User: The target is a bacterial Hsp20/alpha crystallin family protein: MAEALDVDAMLQRFRDRSVAVKKRNLPPVAGPERTRLIQQAQLDFQDFAIVGDAEATLEDGILTLRVDLRPPDARGD

The starting antibody Fv is: VH: QVQLVQSGAEVKKPGASVKVSCKGSGYRSRMNYFHWVRQAPGQRLEWIGEIVSGSTYIYYNQKFKGRVTLTVDISASTAYMELSSLRSEDTAVYYCARSTKLSSNGDYFSVWGQGTLVTVSS VL: DVVMTQSPLSLPVTPGEPASISCRSSQSLLNIFGINALNWYLQKPGQSPQLLIYGVSNRFSGVPDRFSGSGSGTDFTLKISRVEAEDVGVYYCMQSVQKPYTFGQGTKVEIK

Modelled complex:
């Protein structure tokens, strides 16, 4: 980036993308194509949601993203 | 424990507006799905809309579009629902609810506020 | 809108006996993730709704194992294996596959 990275805005874009996956329709297809569409939606949602929920620090040009992937019981959610 | 605490009961005249608050506590996630649901006397539950904190996403049930506004104050951990141009049929208990962030299970409302009675009478 | 239809609307039960509630949707509840997004709530007298079952058959934390859910496609069932006095109230199914999210009419379970 040419200017300073706005980390909060970057994380918000990932959160927005994760929400957008839920808007996708499951088309009336069957077999392997249906399976691929479902798997892609699951991966997209997971990847975007994980990054979007990160605690971020930016120190000396190093961006660190910390994500707690423990089950909700273990992390008090 | 996760909790949602709503503002108190309101009595309004037709044509007025009401703003119900829903303060959340006991969760760490920056991304929270807040939903609003109402229940008129003797009627089924009716979904009003959702707002996702930490995202630009808002969705309004078309039945209420143009009259409802959902907002979130992230620093106060509080979601708001404002309903304008009130009519007598808007008399109901209004609930806020939080759905989990769980990726593949879809939305389900794991935590509910205590409800806010809004009475619209002439 | 997806129409959710419950039966029966009123279900008097004797304590210790089973109860069964049907929920039928006007269309498939399968979401983009391959999950049937059908949930069950109990609203006890004078209380807010509380989650019992999500995703057809998953019991929410703290829900007794006498509650079970099943179904697929457009037909879903909530079962209570042995009804207890604390189980009285109105049971709602809800779909969360298409917005607006919609609820069934409710089934009032009461002790006879």
């Amino acid at each position: 980036m040419a200017e300073a990275l706005d980390v909060d805005a970057m994380l918000q874009r990932f959160r927005d993308r994760s929400v957008a996956v839920k808007k996708r329709n499951l088309p009336p297809v069957a077999g392997p194509e249906r399976t691929r569409l479902i798997q892609q939606a699951q991966l997209d949602f997971q990847d975007f949601a994980i990054v979007g929920d990160a605690e971020a620090t930016l120190e000396d040009g190093i961006l660190t993203l910390r994500v707690d992937l423990r089950p909700p019981d273990a992390r008090g959610d | 424990q996760v909790q949602l605490v709503q503002s108190g009961a309101e009595v309004k005249k037709p044509g007025a507006s009401v703003k119900v608050s829903c303060k959340g506590s006991g969760y760490r996630s920056r991304m929270n799905y807040f939903h609003w649901v109402r229940q008129a006397p003797g009627q089924r539950l009716e979904w009003i809309g959702e707002i996702v904190s930490g995202s630009t996403y808002i969705y309004y049930n078309q039945k209420f579009k143009g009259r409802v506004t959902l907002t979130v104050d992230i620093s106060a951990s509080t979601a708001y629902m404002e309903l304008s141009s009130l009519r007598s049929e808007d008399t109901a208990v209004y609930y806020c609810a939080r759905s989990t962030k769980l990726s593949s299970n879809g939305d389900y409302f794991s935590v509910w506020g205590q409800g806010t009675l809004v009475t619209v009478s002439s | 809108d997806v129409v959710m239809t419950q039966s029966p609307l009123s279900l008097p039960v004797t304590p210790g006996e089973p109860a069964s509630i049907s929920c039928r949707s006007s269309q498939s509840l399968l979401n983009i993730f391959g999950i049937n997004a059908l949930n069950w709530y109990l609203q006890k007298p004078g209380q807010s709704p509380q989650l019992l079952i999500y995703g057809v058959s998953n019991r929410f934390s703290g829900v007794p194992d006498r509650f079970s859910g099943s179904g697929s496609g457009t037909d879903f069932t909530l079962k209570i294996s042995r009804v207890e006095a604390e189980d009285v109230g109105v049971y709602y199914c809800m779909q969360s596959v298409q917005k607006p999210y919609t609820f069934g009419q409710g089934t009032k379970v009461e002790i006879k």

How does it sit?

Expert: VH lies against the target's helix from Arg15 to Lys23 and also reaches Asp53. CDR-L1 of VL covers a largely nonpolar patch including Val21, Leu26, Ala41 and Phe45. Binder residues carry VH or VL, the rest are the target's, and numbering is sequential along each chain. All structures and outcomes here are computed, not measured.

User: VH Ser55 hydrogen-bonds to Asp16. Is binding lost with tyrosine in its place?

Expert: Yes, predicted binding declines sharply. The mutant has no reliable pose, so the cause is uncertain, but the ring may be too bulky here.

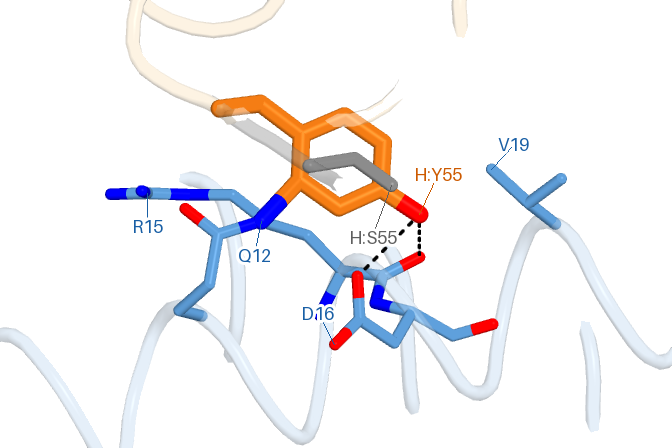
Tyrosine (orange) in place of VH Ser55 (gray), with target Arg15, Asp16 and Val19 (blue). Dashes in these pictures mark polar contacts in a single prediction; some don't hold up in repeat predictions, and the text doesn't count them.

User: Imagine aspartate in place of VL Lys99, which has no lasting target contact. How would affinity compare?

Expert: Predicted affinity is higher, and this mutant becomes the reference, the design that subsequent replacements build on. The aspartate forms a salt bridge with Lys23, and VH Glu50 gains one with Lys22. Removing a positive charge near these lysines probably helps.

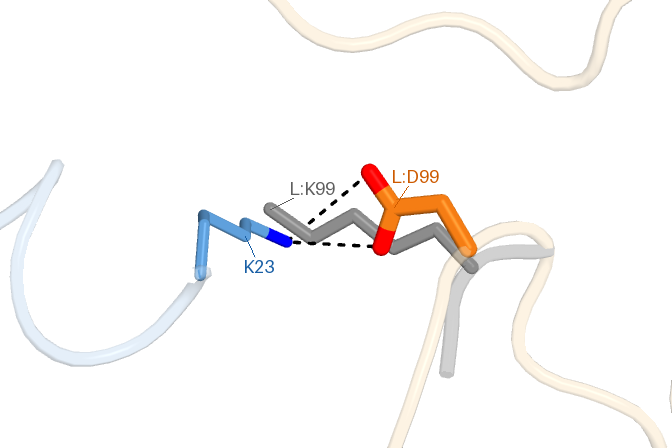
Aspartate in place of VL Lys99, with Lys23.

User: VH Arg30 sits near Arg15 and hydrogen-bonds to Asp53 and Ala54; VL Ile32 touches Arg24, Leu26 and Ala41. Do tyrosine and leucine, respectively, gain affinity?

Expert: No, they reduce predicted affinity. Tyrosine rests against Arg15 and keeps the backbone bond to Asp53 but loses Ala54, while leucine adds Val21. The lost bond or the altered branching could be responsible.

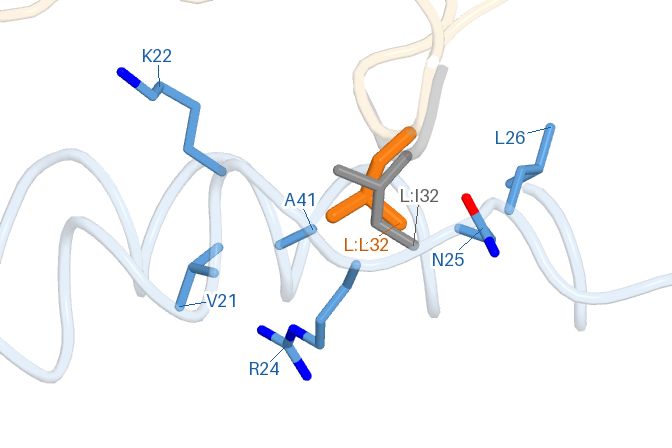
Leucine in place of VL Ile32, with Val21, Arg24, Leu26 and Ala41.

User: VH Glu50 pairs with Lys22 and Lys23, and VH Ser55 with Asp16. True or false: arginine and threonine in their respective places change binding very little.

Expert: False; modelled binding deteriorates. Threonine trades Asp16 for contact with Arg15, and arginine puts a positive charge beside Lys23. Reversing the charge behind those salt bridges is the likelier cause, though it is not isolated.

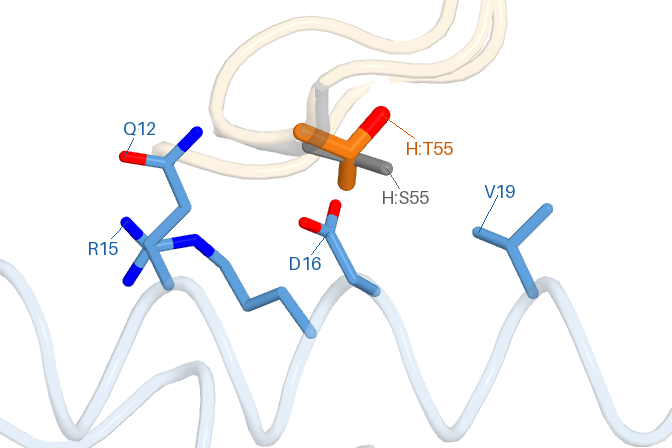
Threonine in place of VH Ser55, with Arg15 and Asp16.

User: VH Ser29 hydrogen-bonds to Asp53. Is binding lost with alanine there?

Expert: No, it's predicted to be preserved. Alanine only grazes Asp77, so the bond seems dispensable. The reference keeps serine.

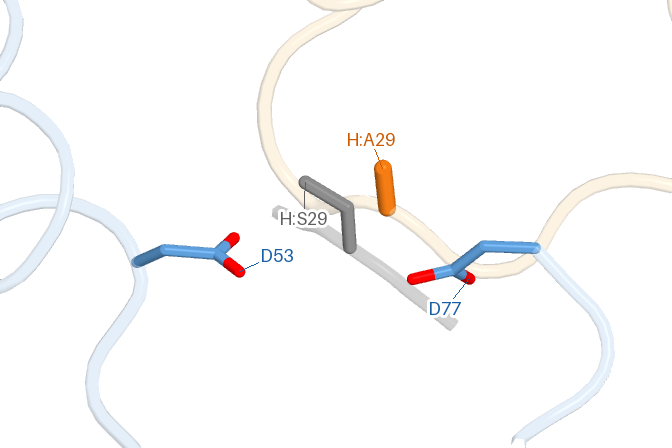
Alanine in place of VH Ser29, with Asp53 and Asp77.

User: Imagine glutamine in place of VH Gly54, whose backbone bonds to Gln12 and Arg15, plus phenylalanine in place of VL Gly34, which brushes Ile38. How would affinity compare?

Expert: Computed affinity is lower than the reference's. Glutamine holds Arg15 but loses Gln12, and phenylalanine meets Leu26, Arg34 and Ile38. VH Glu50 loses Lys22, and VH Tyr59 loses Val19 and Lys23, suggesting that added bulk shifts the fit.

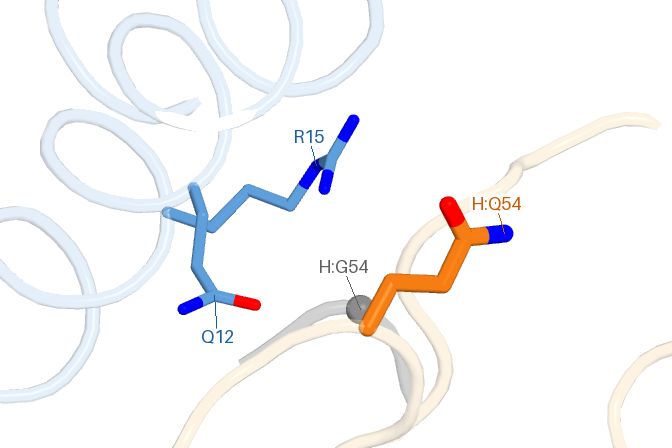
Glutamine in place of VH Gly54, with Gln12 and Arg15.

User: Take asparagine in place of VH Ser55, Asp16's partner, with phenylalanine in place of VL Leu30, which leans on Leu26. Is that a gain-of-affinity pair?

Expert: No, it reduces expected affinity. Asparagine finds no stable partner, and phenylalanine only skims Leu26 and Arg34. Other VH contacts with Arg15 and Lys22 also go, so either replacement may unsettle the hold on the helix.

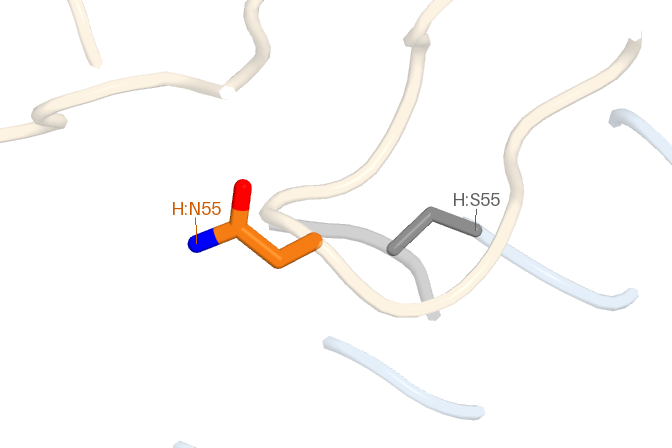
Asparagine in place of VH Ser55, with the old binder overlaid on the new pose and no target residue close enough to draw.

User: VH Val52 touches Val19, and VH Ser104 just reaches Phe45. True or false: methionine and phenylalanine, respectively, change binding very little.

Expert: False; predicted binding improves, and both enter the reference. Methionine spans Arg15 and Val19, phenylalanine lies against Gln42 and Phe45, and VH Met31 gains Ala49, Gly52 and Asp53. More buried surface is a plausible reason, but neither replacement can take sole credit.

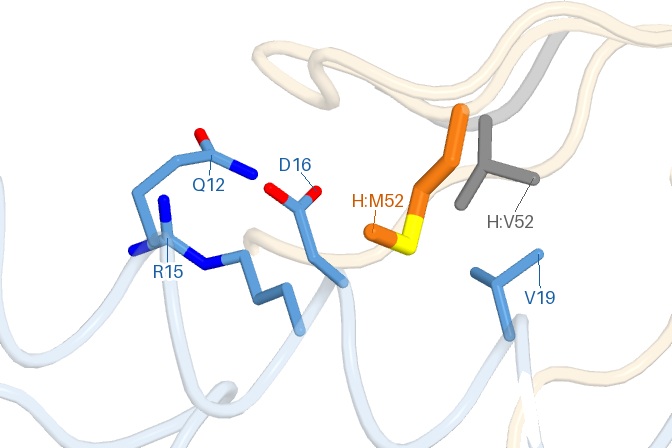
Methionine in place of VH Val52, with Arg15 and Val19.

User: VH Tyr57 touches Asp16, while VL Phe33 nestles among Val21, Lys22, Ala41, Gln42 and Phe45. Is binding lost with phenylalanine and isoleucine in their respective places?

Expert: Yes, modelled binding declines steeply. VH Phe57 still touches Asp16, but VL Ile33 retains only Gln42 and Phe45. Isoleucine probably cannot fill the ring's space between the helices, although the missing tyrosine hydroxyl may matter too.

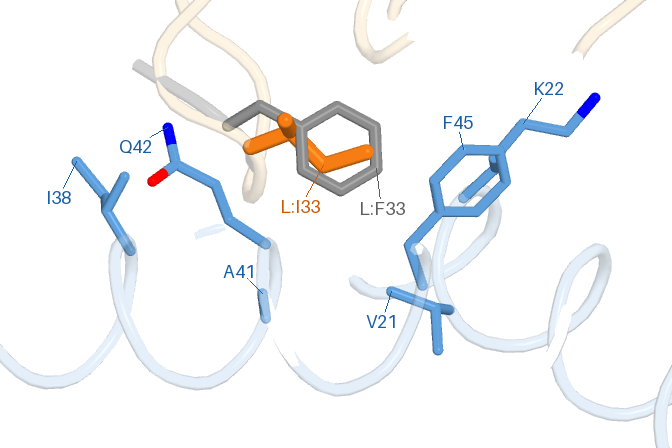
Isoleucine in place of VL Phe33, with Val21, Lys22, Gln42 and Phe45.

User: Imagine phenylalanine in place of VL Asn31, which grazes Leu26, and tyrosine in place of VL Gly34, which grazes Ile38. How would affinity compare?

Expert: It is predicted to be far lower. Phenylalanine scarcely reaches Arg34, and tyrosine lies against Lys22. VL Leu30 loses Leu26 and VH Thr56 loses its hydrogen bonds to Asp16, so the rings may displace the binder.

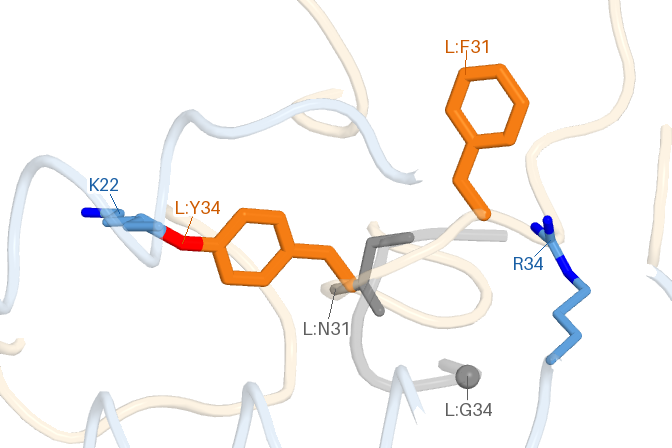
Phenylalanine and tyrosine in place of VL Asn31 and VL Gly34, with Lys22 and Arg34, the old binder overlaid on the new pose.

User: VH Met31 touches Arg15, Ala49, Gly52 and Asp53; VH Met52 touches Arg15 and Val19. Do phenylalanine at the first and a return to valine at the second gain affinity?

Expert: Yes, computed affinity improves, making this the reference. Phenylalanine keeps the same partners, valine touches only Val19, and VH Tyr57 moves from Asp16 to Val19 and Lys23. A rigid ring may fill its site better than methionine, though the two effects are not separated.

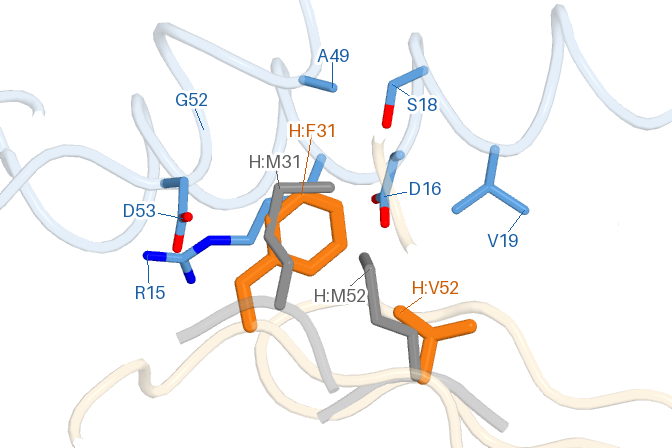
Phenylalanine and valine in place of VH Met31 and VH Met52, with Arg15, Val19, Ala49 and Asp53.

User: VH Ser55 bonds to Asp16, and VH Ser103 brushes Phe45. True or false: tryptophan and threonine, respectively, change binding very little.

Expert: False; predicted binding deteriorates greatly. Threonine still brushes Phe45, while tryptophan presses on Arg15 and Val19, and VH Tyr33 loses Val19. As with tyrosine, crowding at VH position 55 seems likely.

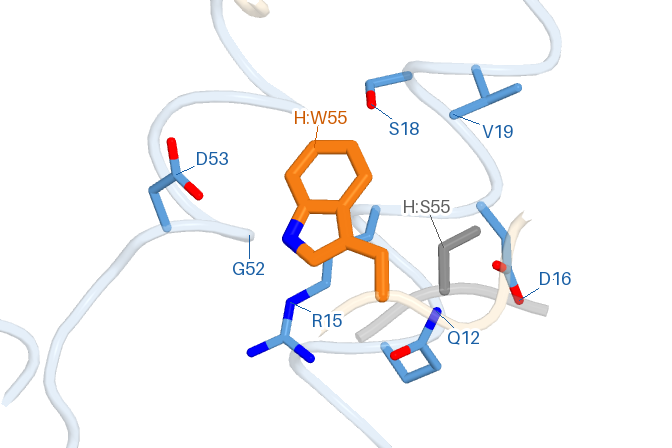
Tryptophan in place of VH Ser55, with Arg15, Asp16 and Val19.

User: Is binding lost with threonine in place of VH Ser55, bonded to Asp16, plus asparagine in place of VL Gly34, lightly touching Ile38?

Expert: No, modelled binding is preserved, and the reference stands. Threonine again exchanges Asp16 for Arg15, while asparagine hydrogen-bonds to Arg34 and rests on Ile38. Either the small threonine is tolerated or asparagine offsets its cost.

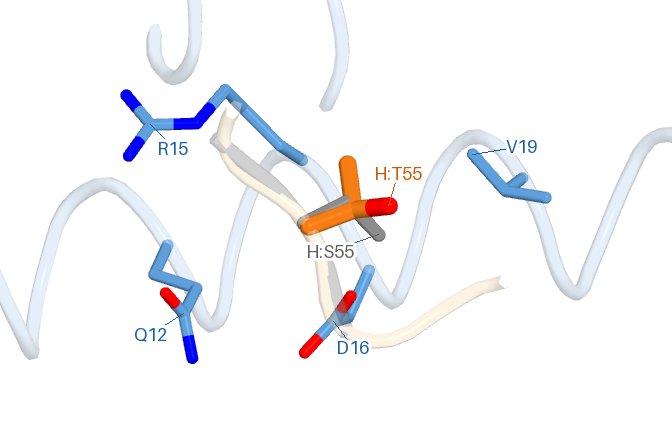
Threonine in place of VH Ser55, with Gln12, Arg15 and Asp16.

User: Imagine leucine in place of that same VH Ser55, plus tryptophan in place of VL Ile32, which contacts Arg24, Leu26, Leu37 and Ala41. How would affinity compare?

Expert: Expected affinity is much lower than the reference's. No dependable pose emerges, so contacts cannot explain it, but either side chain may be too large.

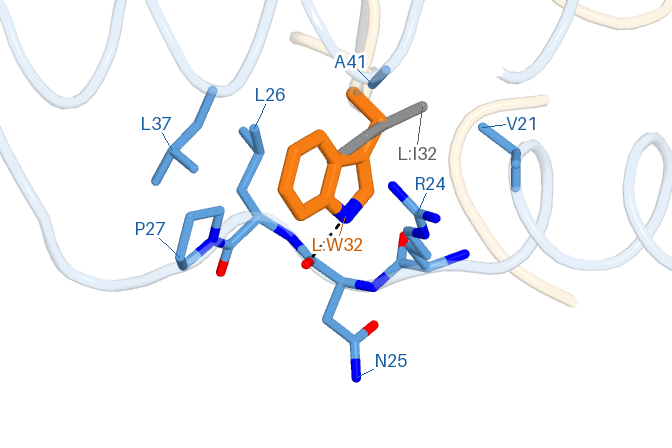
Tryptophan in place of VL Ile32, with Arg24, Leu26, Leu37 and Ala41.

User: VH Leu102 rests on Ala49, and VL Asn31 skims Leu26. Are phenylalanine and leucine, respectively, gain-of-affinity replacements?

Expert: No, predicted affinity is about unchanged, and neither is kept. Phenylalanine adds Ile50 and Asp53, while leucine only grazes Lys22 and Leu26. VH Thr100 loses its backbone bond to Lys22, perhaps cancelling the extra packing.

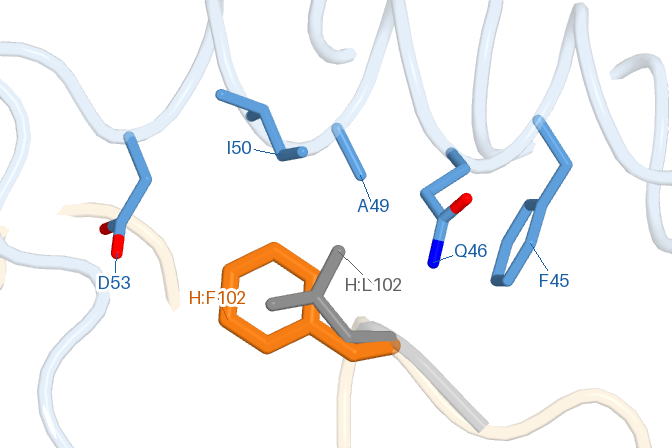
Phenylalanine in place of VH Leu102, with Ala49, Ile50 and Asp53.

User: VL Asp99 forms a salt bridge with Lys23. True or false: serine in its place changes binding very little.

Expert: True, as modelled, although serine makes no lasting contact. The earlier gain therefore probably owes more to removing lysine than to forming the bridge. Aspartate stays.

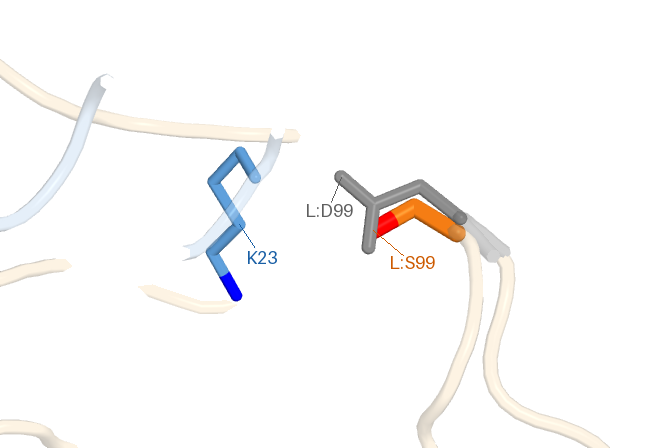
Serine in place of VL Asp99, with Lys23.

User: In the present reference, VH Ser29 still bonds to Asp53. Is binding lost with alanine now?

Expert: No, computed binding holds. Alanine merely brushes Asp53, again suggesting that the hydroxyl adds little. Serine remains.

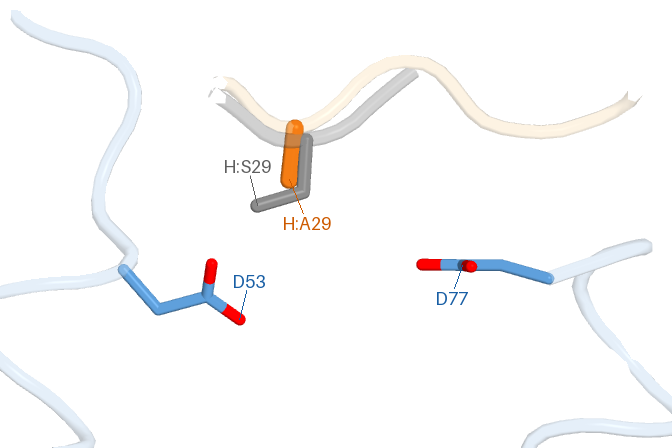
Alanine in place of VH Ser29, with Asp53 and Asp77.

User: Imagine tyrosines in place of both VH Lys101, salt-bridged to Asp53, and VH Phe104, which touches Gln42, Phe45 and Gln46. How would affinity compare?

Expert: Predicted affinity is comparable, so the reference stands. VH Tyr101 touches Ala49 and hydrogen-bonds to Asp53; VH Tyr104 keeps Phe45 and bonds to Gln46 and the Gln42 backbone. These bonds may just balance the lost salt bridge and losses elsewhere.

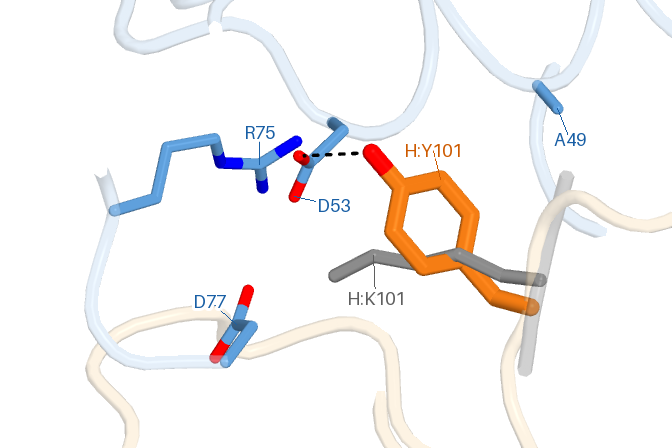
Tyrosine in place of VH Lys101, with Ala49 and Asp53.

User: Which design is best overall?

Expert: The one with VH Phe31, VH Phe104 and VL Asp99, predicted to bind far better than the start through a confidently modelled interface: VH: QVQLVQSGAEVKKPGASVKVSCKGSGYRSRFNYFHWVRQAPGQRLEWIGEIVSGSTYIYYNQKFKGRVTLTVDISASTAYMELSSLRSEDTAVYYCARSTKLSFNGDYFSVWGQGTLVTVSS VL: DVVMTQSPLSLPVTPGEPASISCRSSQSLLNIFGINALNWYLQKPGQSPQLLIYGVSNRFSGVPDRFSGSGSGTDFTLKISRVEAEDVGVYYCMQSVQDPYTFGQGTKVEIK

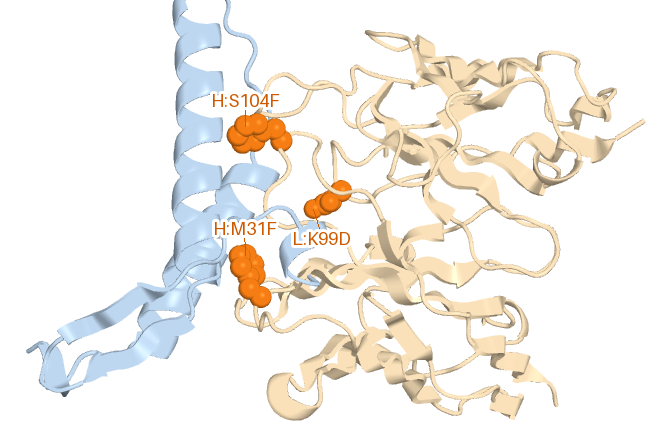
The final complex, with the target pale blue, the binder pale orange and side chains differing from the start as orange spheres.

User: What does this target want from a binder?

Expert: The predictions favor aromatic rings at VL 33 between Val21 and Phe45, at VH 31 between Arg15 and Ala49, and at VH 104 against Gln42 and Phe45. They also favor keeping aliphatic VL Leu30 and VL Ile32 around Leu26. All of this rests on paired replacements.

Near Lys22 and Lys23, they favor acidic VH Glu50 and an acidic or small neutral residue at VL 99. Beside Asp16, VH 55 does best small and polar, whereas VH 29 can do without its hydroxyl. They disfavor positive charge facing those lysines and bulk at VH 55, and, less certainly, large side chains at VH 54, VL 32 and VL 34.